A phenylalanine juts from a helix of a bacterial 5'(3')-deoxyribonucleotidase, offering a greasy ring amid charged neighbours. This enzyme is our target, and the binder is a 67-residue miniprotein.

Target sequence: MTILVDMDDTMEQLLEALVKRANERFDRNVSVDDVTDWTIVCAFPGIEKRQILDFMREDDFWEDVKPVPGAAEALKHFMDEGHKVYVVTATEFEHVHRKMEDVLFRYFPFLSPQQVIITSRKQMIRGDVLIDDGIHNLEGGEYKKILFTRPYNRDYDAEANGMIRVHNWDEIVEAIDRME

Starting binder: DDFDEFDEFEGYVFPGFGEDAEPMTLKEFKERLKELRKDPNMKKNLKKIKKWMKFIFKQQIEIFYKR

Predicted starting complex, target first:
């Protein structure tokens, strides 16, 4: 199969890094689980979105971005079984070099640049399945839909909308196995 | 230095970069690079940013325009 996978908050813990830095910089104690809205600023009263997003311009920020547990092992396993894996991400162009060099290829060294597609229009990409935490990325695509659970999507009725909800990469492996 | 190395991409409109980004023209991209040059943290990375963007624009053309 051709497996499409989102990067942010599916393969890498971007939200965790943003919350950690916002807590340190603004003297707050927000839990990642408290970010129940797509807009992280709702969890940080009095702080503007730009102030939090600007953390990604700081060179040492990317050291805080860690892989999601099990992601590297599962993706390597899929490739070893003959699946084609593509990372499809809607990254701002000024951060691409950091996400590629400091995160993706550091923790997923078996991937190559030719396996990365950068677009916000994921529905235009042909694949058998998309693994994504973003409901807007899954809706309307012709691929099968795996919804990776995050605090801001946990109340969404995935089954009623033709999506398979998963909570970790072990469940992703099970879901992919059932599709073959 | 008006980022002339990107002039081969004139006339294309690229999908936006970012969750809510609108499509971007070459003119808009060059304006964004000029703004990045003003940020000390981004200015020092500009060479790597340009290298990756050239790779990405070529890939975008293959995916969206030559299929």
């Amino acid at each position: 199969m051709t497996i499409l996978v989102d990067m942010d908050d599916t393969m890498e813990q971007l939200l965790e890094a943003l919350v950690k830095r916002a807590n340190e910089r603004f003297d707050r104690n927000v839990s990642v689980d408290d970010v129940t809205d797509w807009t992280i600023v709702c969890a940080f009263p009095g702080i503007e979105k730009r102030q939090i997003l600007d953390f990604m311009r700081e060179d040492d920020f990317w050291e805080d971005v860690k892989p999601v547990p099990g992601a590297a092992e599962a993706l390597k396993h899929f490739m070893d079984e003959g699946h084609k894996v593509y990372v499809v991400t809607a990254t701002e162009f000024e951060h691409v070099h950091r996400k590629m060099e400091d995160v993706l290829f550091r923790y997923f060294p078996f991937l190559s640049p030719q396996q990365v597609i950068i677009t916000s229009r994921k529905q235009m990409i042909r694949g058998d399945v998309l693994i994504d935490d973003g409901i807007h990325n899954l809706e309307g695509g012709e691929y099968k839909k795996i919804l990776f659970t995050r605090p801001y999507n946990r109340d969404y009725d995935a089954e009623a909308n033709g999506m398979i909800r998963v909570h970790n990469w072990d469940e992703i492996v099970e879901a992919i196995d059932r599709m073959e | 230095d008006d980022f002339d190395e990107f002039d081969e991409f004139e006339g294309y409109v690229f999908p936006g970069f970012g969750e809510d980004a609108e499509p971007m023209t070459l003119k808009e991209f060059k304006e964004r690079l000029k703004e990045l040059r003003k940020d000390p943290n981004m200015k020092k990375n500009l060479k790597k940013i340009k290298k990756w963007m050239k790779f990405i624009f070529k890939q975008q053309i293959e995916i969206f325009y030559k299929r």

Every structure and change in binding described here is computed, and none has been confirmed by measurement.

That ring is the target's Phe93, which faces the binder's second and third helices and an earlier loop. Each variant is made from the best design so far, called the reference, and compared with it. Swapped residues always belong to the binder, and the partners they touch belong to the target.

Would p.Met24Tyr be worth keeping, given that loop residue Met24 has no lasting contact with the target? No, predicted binding declines. The tyrosine finds no partner either, and the binder's Gly18 loses its backbone hydrogen bond to Ala90. The bulkier ring may disturb the loop, so the reference stays.

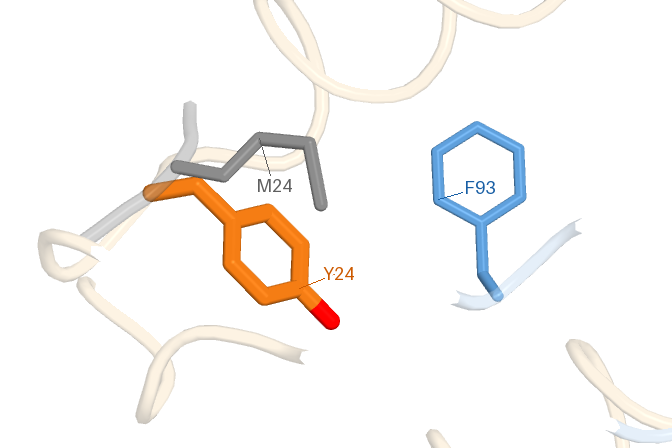
The swap p.Met24Tyr near target Phe93, with the old side chain gray, the new one orange and target residues blue. Here and below, any dashes link polar atoms that lie close in one sampled model; the text counts only contacts that most of the models share.

Leu33, in the second helix, rests against Phe93, while Phe64, in the third, covers Met124 and Ile125. Should we expect improvement from p.Leu33Phe with p.Phe64Asn? No, expect no meaningful change. The new Phe33 only grazes Phe93, and Asn64 only grazes Met124. The contacts do not explain why this costs so little, and neither swap is kept.

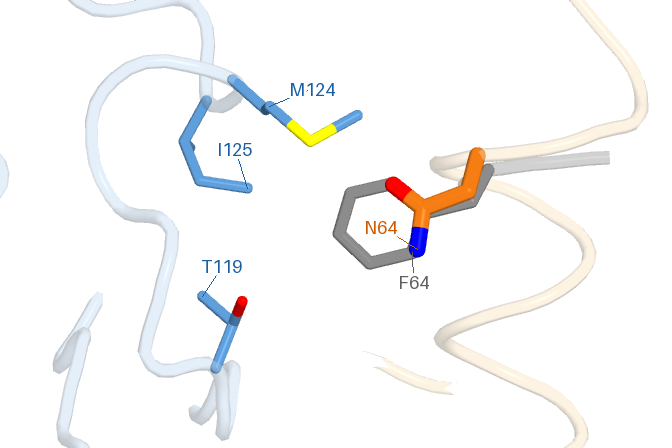
The swap p.Phe64Asn beside target Thr119, Met124 and Ile125.

In the loop, Pro15 brushes Thr119 and Arg121, and Glu19 hydrogen-bonds to His136. What do p.Pro15Glu and p.Glu19Tyr do to complex formation? It is predicted to be favoured, and this variant becomes the reference. Glu15 forms a salt bridge with Arg121 and hydrogen bonds with Thr119 and Ser120, while Tyr19 has no steady partner. The binder's backbone bond shifts from Gly18 with Ala90 to Gly16 with Thr91. An acid plausibly suits this polar, positive spot, although the paired swaps cannot be credited separately.

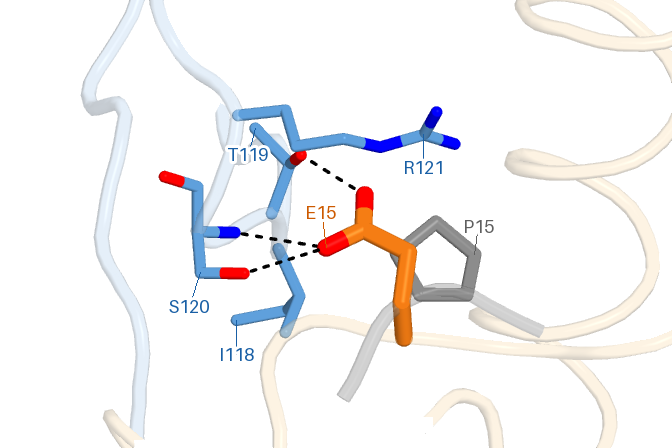
The swap p.Pro15Glu beside target Thr119, Ser120 and Arg121.

Phe29, in the second helix, leans on Phe93, and Lys44, early in the third, pairs with Asp59. Would p.Phe29Asn with p.Lys44Pro be worth adopting? No, modelled binding declines, and both are dropped. Asn29 scarcely reaches Phe93, and Pro44 loses the salt bridge. Either loss could matter, as could proline's constraint on the helix.

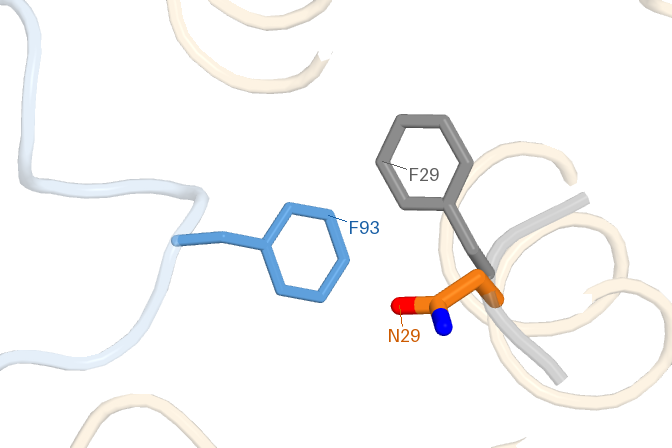
The swap p.Phe29Asn beside target Phe93.

Along the third helix, Met53 touches Phe93 and Gln60 hydrogen-bonds to the backbone of Ile118. Should p.Met53Ile with p.Gln60Met improve the binder? No, expect a decline, leaving the reference in place. Ile53 still meets Phe93, but Met60 cannot supply the hydrogen bond, and the binder's Glu15 leaves Thr119. A branched side chain may fit poorly at 53, but this pair cannot tell us which swap is responsible.

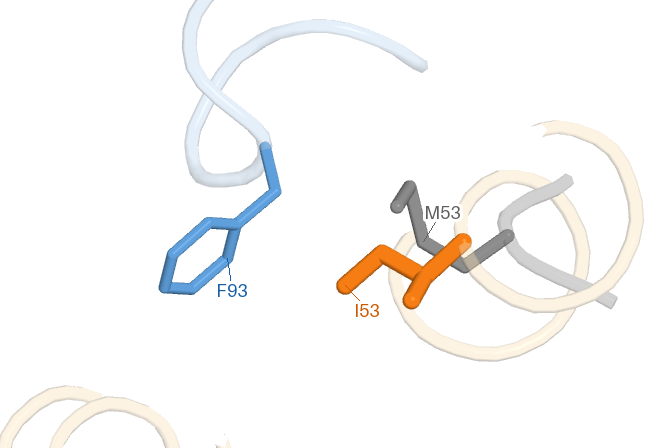
The swap p.Met53Ile beside target Phe93.

How do p.Tyr19Ile and p.Lys44Arg affect complex formation, when Tyr19 has no regular partner and Lys44 bridges to Asp59? It is predicted to be essentially unaffected, so neither is kept. Ile19 also stays free, and Arg44 preserves the bridge. This suggests that either positive side chain serves at 44, and that position 19 has no special need for tyrosine.

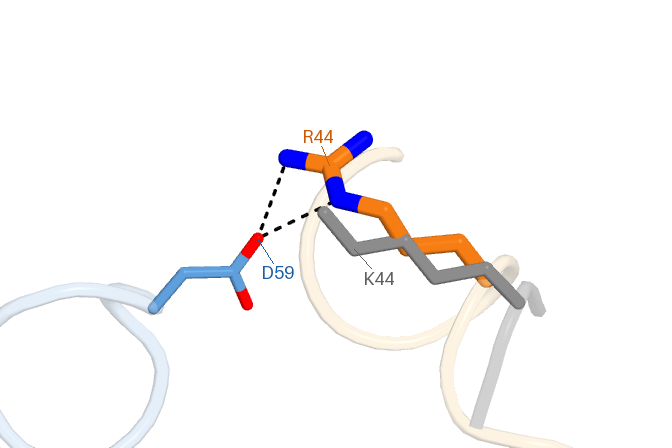
The swap p.Lys44Arg beside target Asp59.

Met42, in the loop before the third helix, lies against Arg57 and Glu94. Would p.Met42Ile be worth keeping? Not especially, since predicted binding hardly moves. Ile42 retains only Glu94, while the binder's Asn41 gains a hydrogen bond to the Arg57 backbone, perhaps compensating.

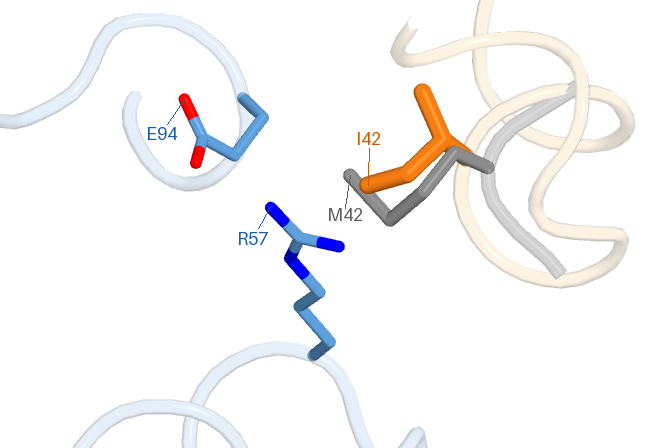
The swap p.Met42Ile beside target Arg57 and Glu94.

Lys48, in the third helix, lies along His97 and forms a salt bridge with Glu101. Can we expect a gain from p.Lys48Phe? No, expect much the same binding, so lysine stays. Phe48 keeps His97 and gives up Glu101. The bridge may be worth little, as is common where water competes for charges, or the ring may offset its loss.

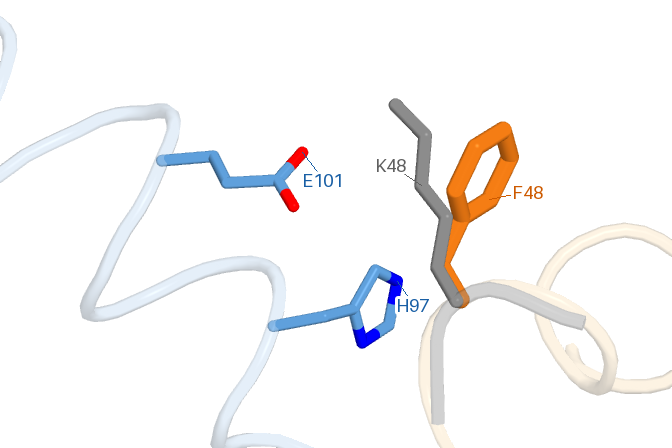
The swap p.Lys48Phe beside target His97 and Glu101.

Met53 sits against Phe93, and Phe64 now spans Thr119, Met124 and Ile125. What follows from p.Met53Tyr with p.Phe64Ile? Complex formation is predicted to be strongly disfavoured, and the pair is discarded. Tyr53 touches Phe93 and Val96 and hydrogen-bonds to the Phe93 backbone, while Ile64 keeps only Met124. The binder's loop contacts rearrange, and its Asp39 parts from Arg57. Crowding at 53 is one possible cause, and a poorer fit at 64 is another; a new hydrogen bond guarantees nothing.

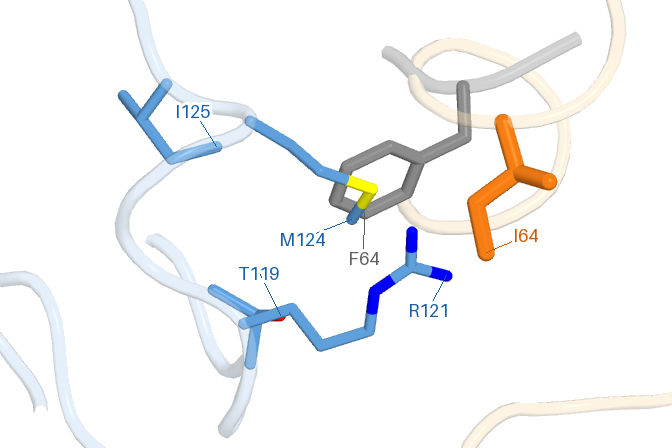
The swap p.Phe64Ile beside target Thr119, Met124 and Ile125.

Arg32, in the second helix, flanks Phe93 and pairs with Glu94. Is p.Arg32Lys worth adopting? Not especially, for computed binding barely changes. Lys32 still lies against the ring but loses the salt bridge, which therefore seems dispensable.

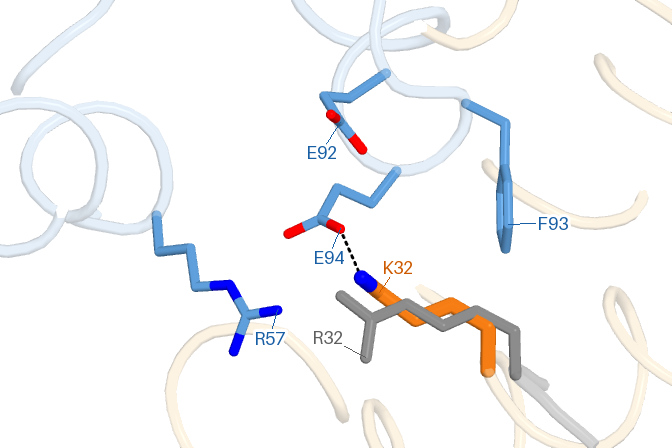
The swap p.Arg32Lys beside target Phe93 and Glu94.

Should we expect improvement from p.Phe64Lys alone, replacing the ring over Thr119, Met124 and Ile125? No, expect a decline, so phenylalanine remains. Lys64 makes no lasting contact, and the binder's Ile63 slips off Ile117. Since asparagine was tolerated here in a pair, losing the ring may not be the whole story. Positive charge may also be unwelcome on a largely nonpolar patch near the target's Arg121.

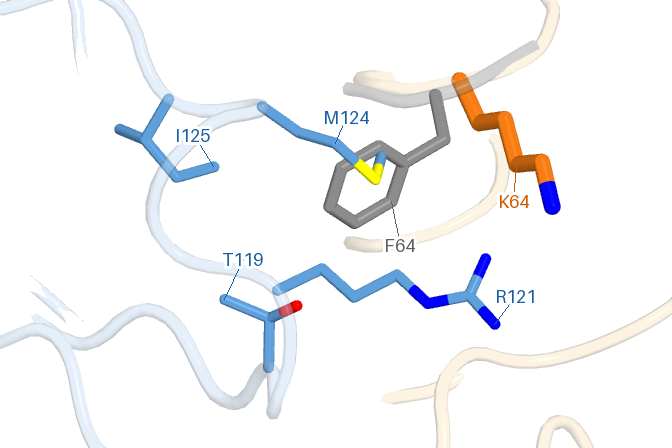
The swap p.Phe64Lys beside target Arg121, Met124 and Ile125.

Leu36, in the second helix, nestles against Phe93 and Glu94. What does p.Leu36Trp do to complex formation? It is predicted to be disfavoured, and the swap is dropped. Trp36 touches only Glu94, and the bridge from the binder's Asp39 to Arg57 disappears. Tryptophan is probably too large for the space leucine fills.

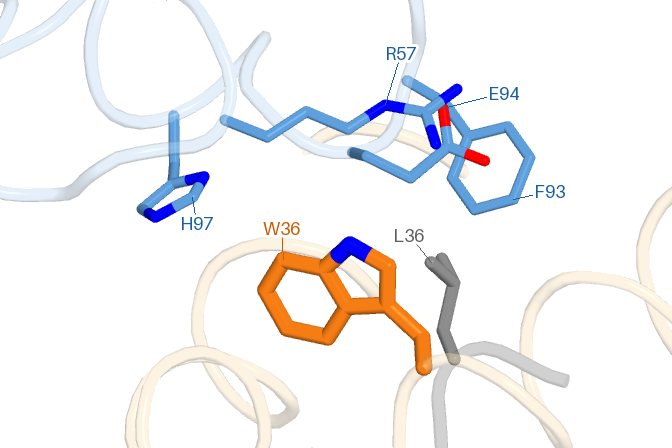
The swap p.Leu36Trp beside target Arg57, Phe93 and Glu94.

Gln60 donates a hydrogen bond to the backbone of Ile118, in a target strand. Would p.Gln60Asp be worth keeping? Not especially, as predicted binding stays about level. The shorter Asp60 loses that bond, while the binder's Phe17 gains a backbone bond with Phe93 and its Asp20 pairs with Lys49. Either the glutamine's bond matters little or these gains balance it.

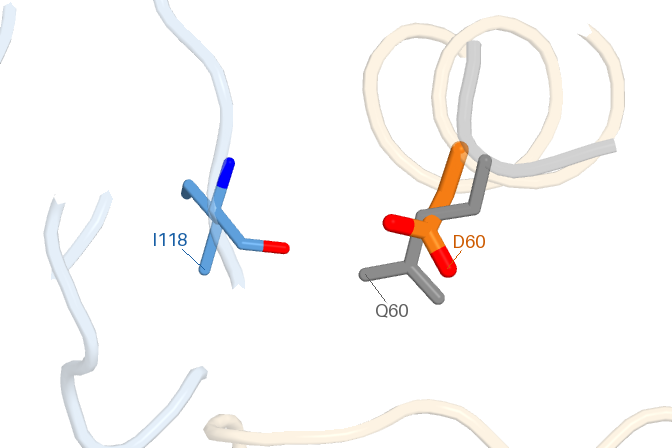
The swap p.Gln60Asp beside target Ile118.

Loop residue Phe17 contacts both Phe93 and Ile118. If we introduce p.Phe17Leu, should the binder improve? Yes, improvement is expected, and this variant becomes the reference. Leu17 keeps both partners and makes a backbone hydrogen bond with Phe93. The binder's Glu15 trades its Ser120 bonds for contact with Met124, and its Asp20 bridges to Lys49, though close to the like-charged Glu92. The new backbone bond and bridge also appeared with p.Gln60Asp without a net gain, so leucine's smaller shape may itself fit better.

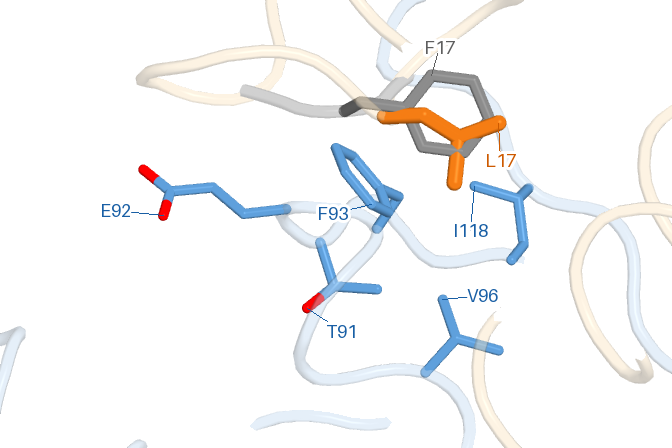
The swap p.Phe17Leu beside target Phe93, Val96 and Ile118.

Glu15 engages Thr119, Arg121 and Met124, while Met42 lies against Arg57 and Glu94. How does the complex fare with p.Glu15Lys and p.Met42Ser? Its formation is predicted to be strongly disfavoured, so the reference stands. Lys15 still touches Arg121, but now sets positive against positive. Ser42 loses both partners, and the binder's Leu17 lets go of Phe93. Charge reversal and lost packing could both contribute.

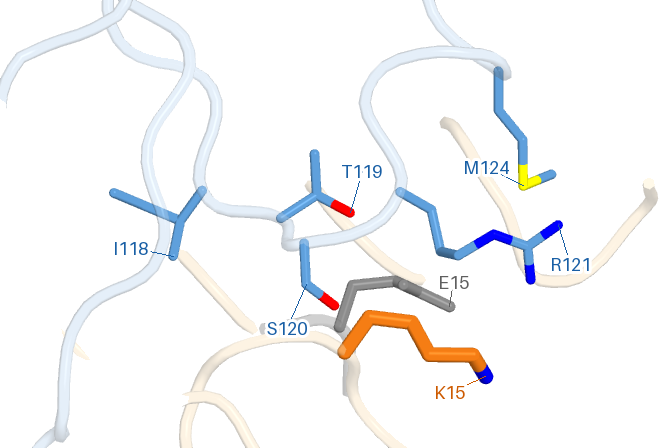
The swap p.Glu15Lys beside target Thr119, Arg121 and Met124.

With Leu36 against Phe93 and Glu94, and Met42 against Arg57 and Glu94, would p.Leu36Arg and p.Met42Gly be worth adopting? No, predicted binding declines. Arg36 reaches only Glu94, Gly42 has no steady partner, and the binder's Leu17 again leaves Phe93. Its Asn45 gains hydrogen bonds to Asp59, His97 and Arg98, but these apparently cannot replace the lost nonpolar contact.

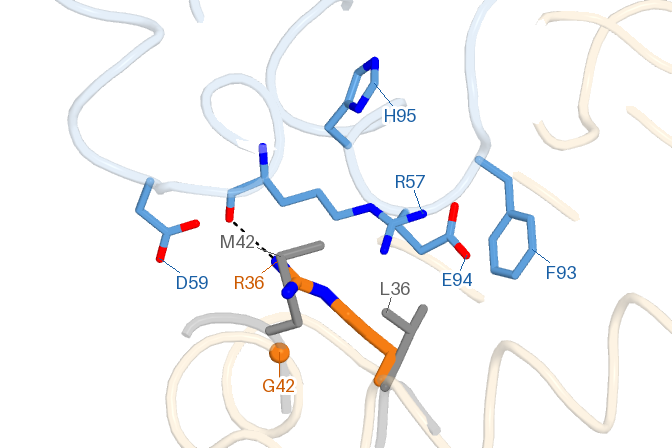
The swaps p.Leu36Arg and p.Met42Gly beside target Arg57, Phe93 and Glu94.

The best design overall carries p.Pro15Glu, p.Glu19Tyr and p.Phe17Leu. It is predicted to bind far better than the start, with a confidently modelled interface.

Final binder: DDFDEFDEFEGYVFEGLGYDAEPMTLKEFKERLKELRKDPNMKKNLKKIKKWMKFIFKQQIEIFYKR

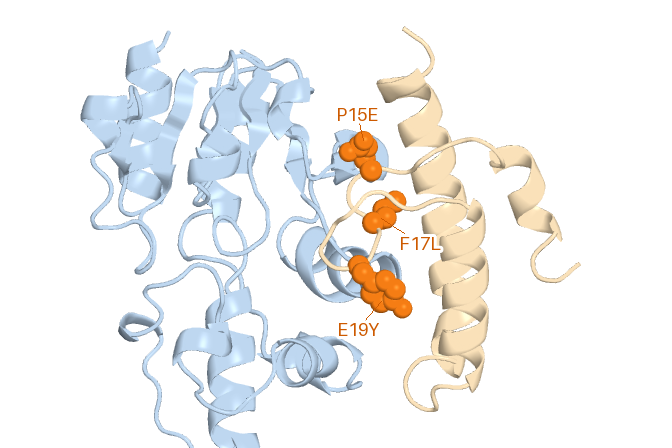
The whole final complex, with the target pale blue, the binder pale orange and side chains that differ from the start as orange spheres.

What, then, does this target want? The predictions favor a snug nonpolar collar around its Phe93, supplied by the binder's Leu17, Met24, Phe29, Leu33, Leu36, Ile49 and Met53. Fit seems to count for more than size, since leucine beats phenylalanine at 17 and tryptophan at 36. The binder's Trp52, never swapped, covers a broad patch including Val96, Met100, Phe105 and Pro113, and its Phe64 suits Met124 and Ile125.

Around this core, the predictions favor an acid at binder position 15 facing Arg121, a positive side chain at 44 facing Asp59, and methionine or isoleucine at 42, though these preferences rest largely on paired swaps. Binder positions 19, 32, 48 and 60 look more forgiving. Avoid tyrosine at 24, tryptophan at 36 and lysine at 64, and be wary of positive charge at 15 or 36, tiny residues at 42 and replacing Met53.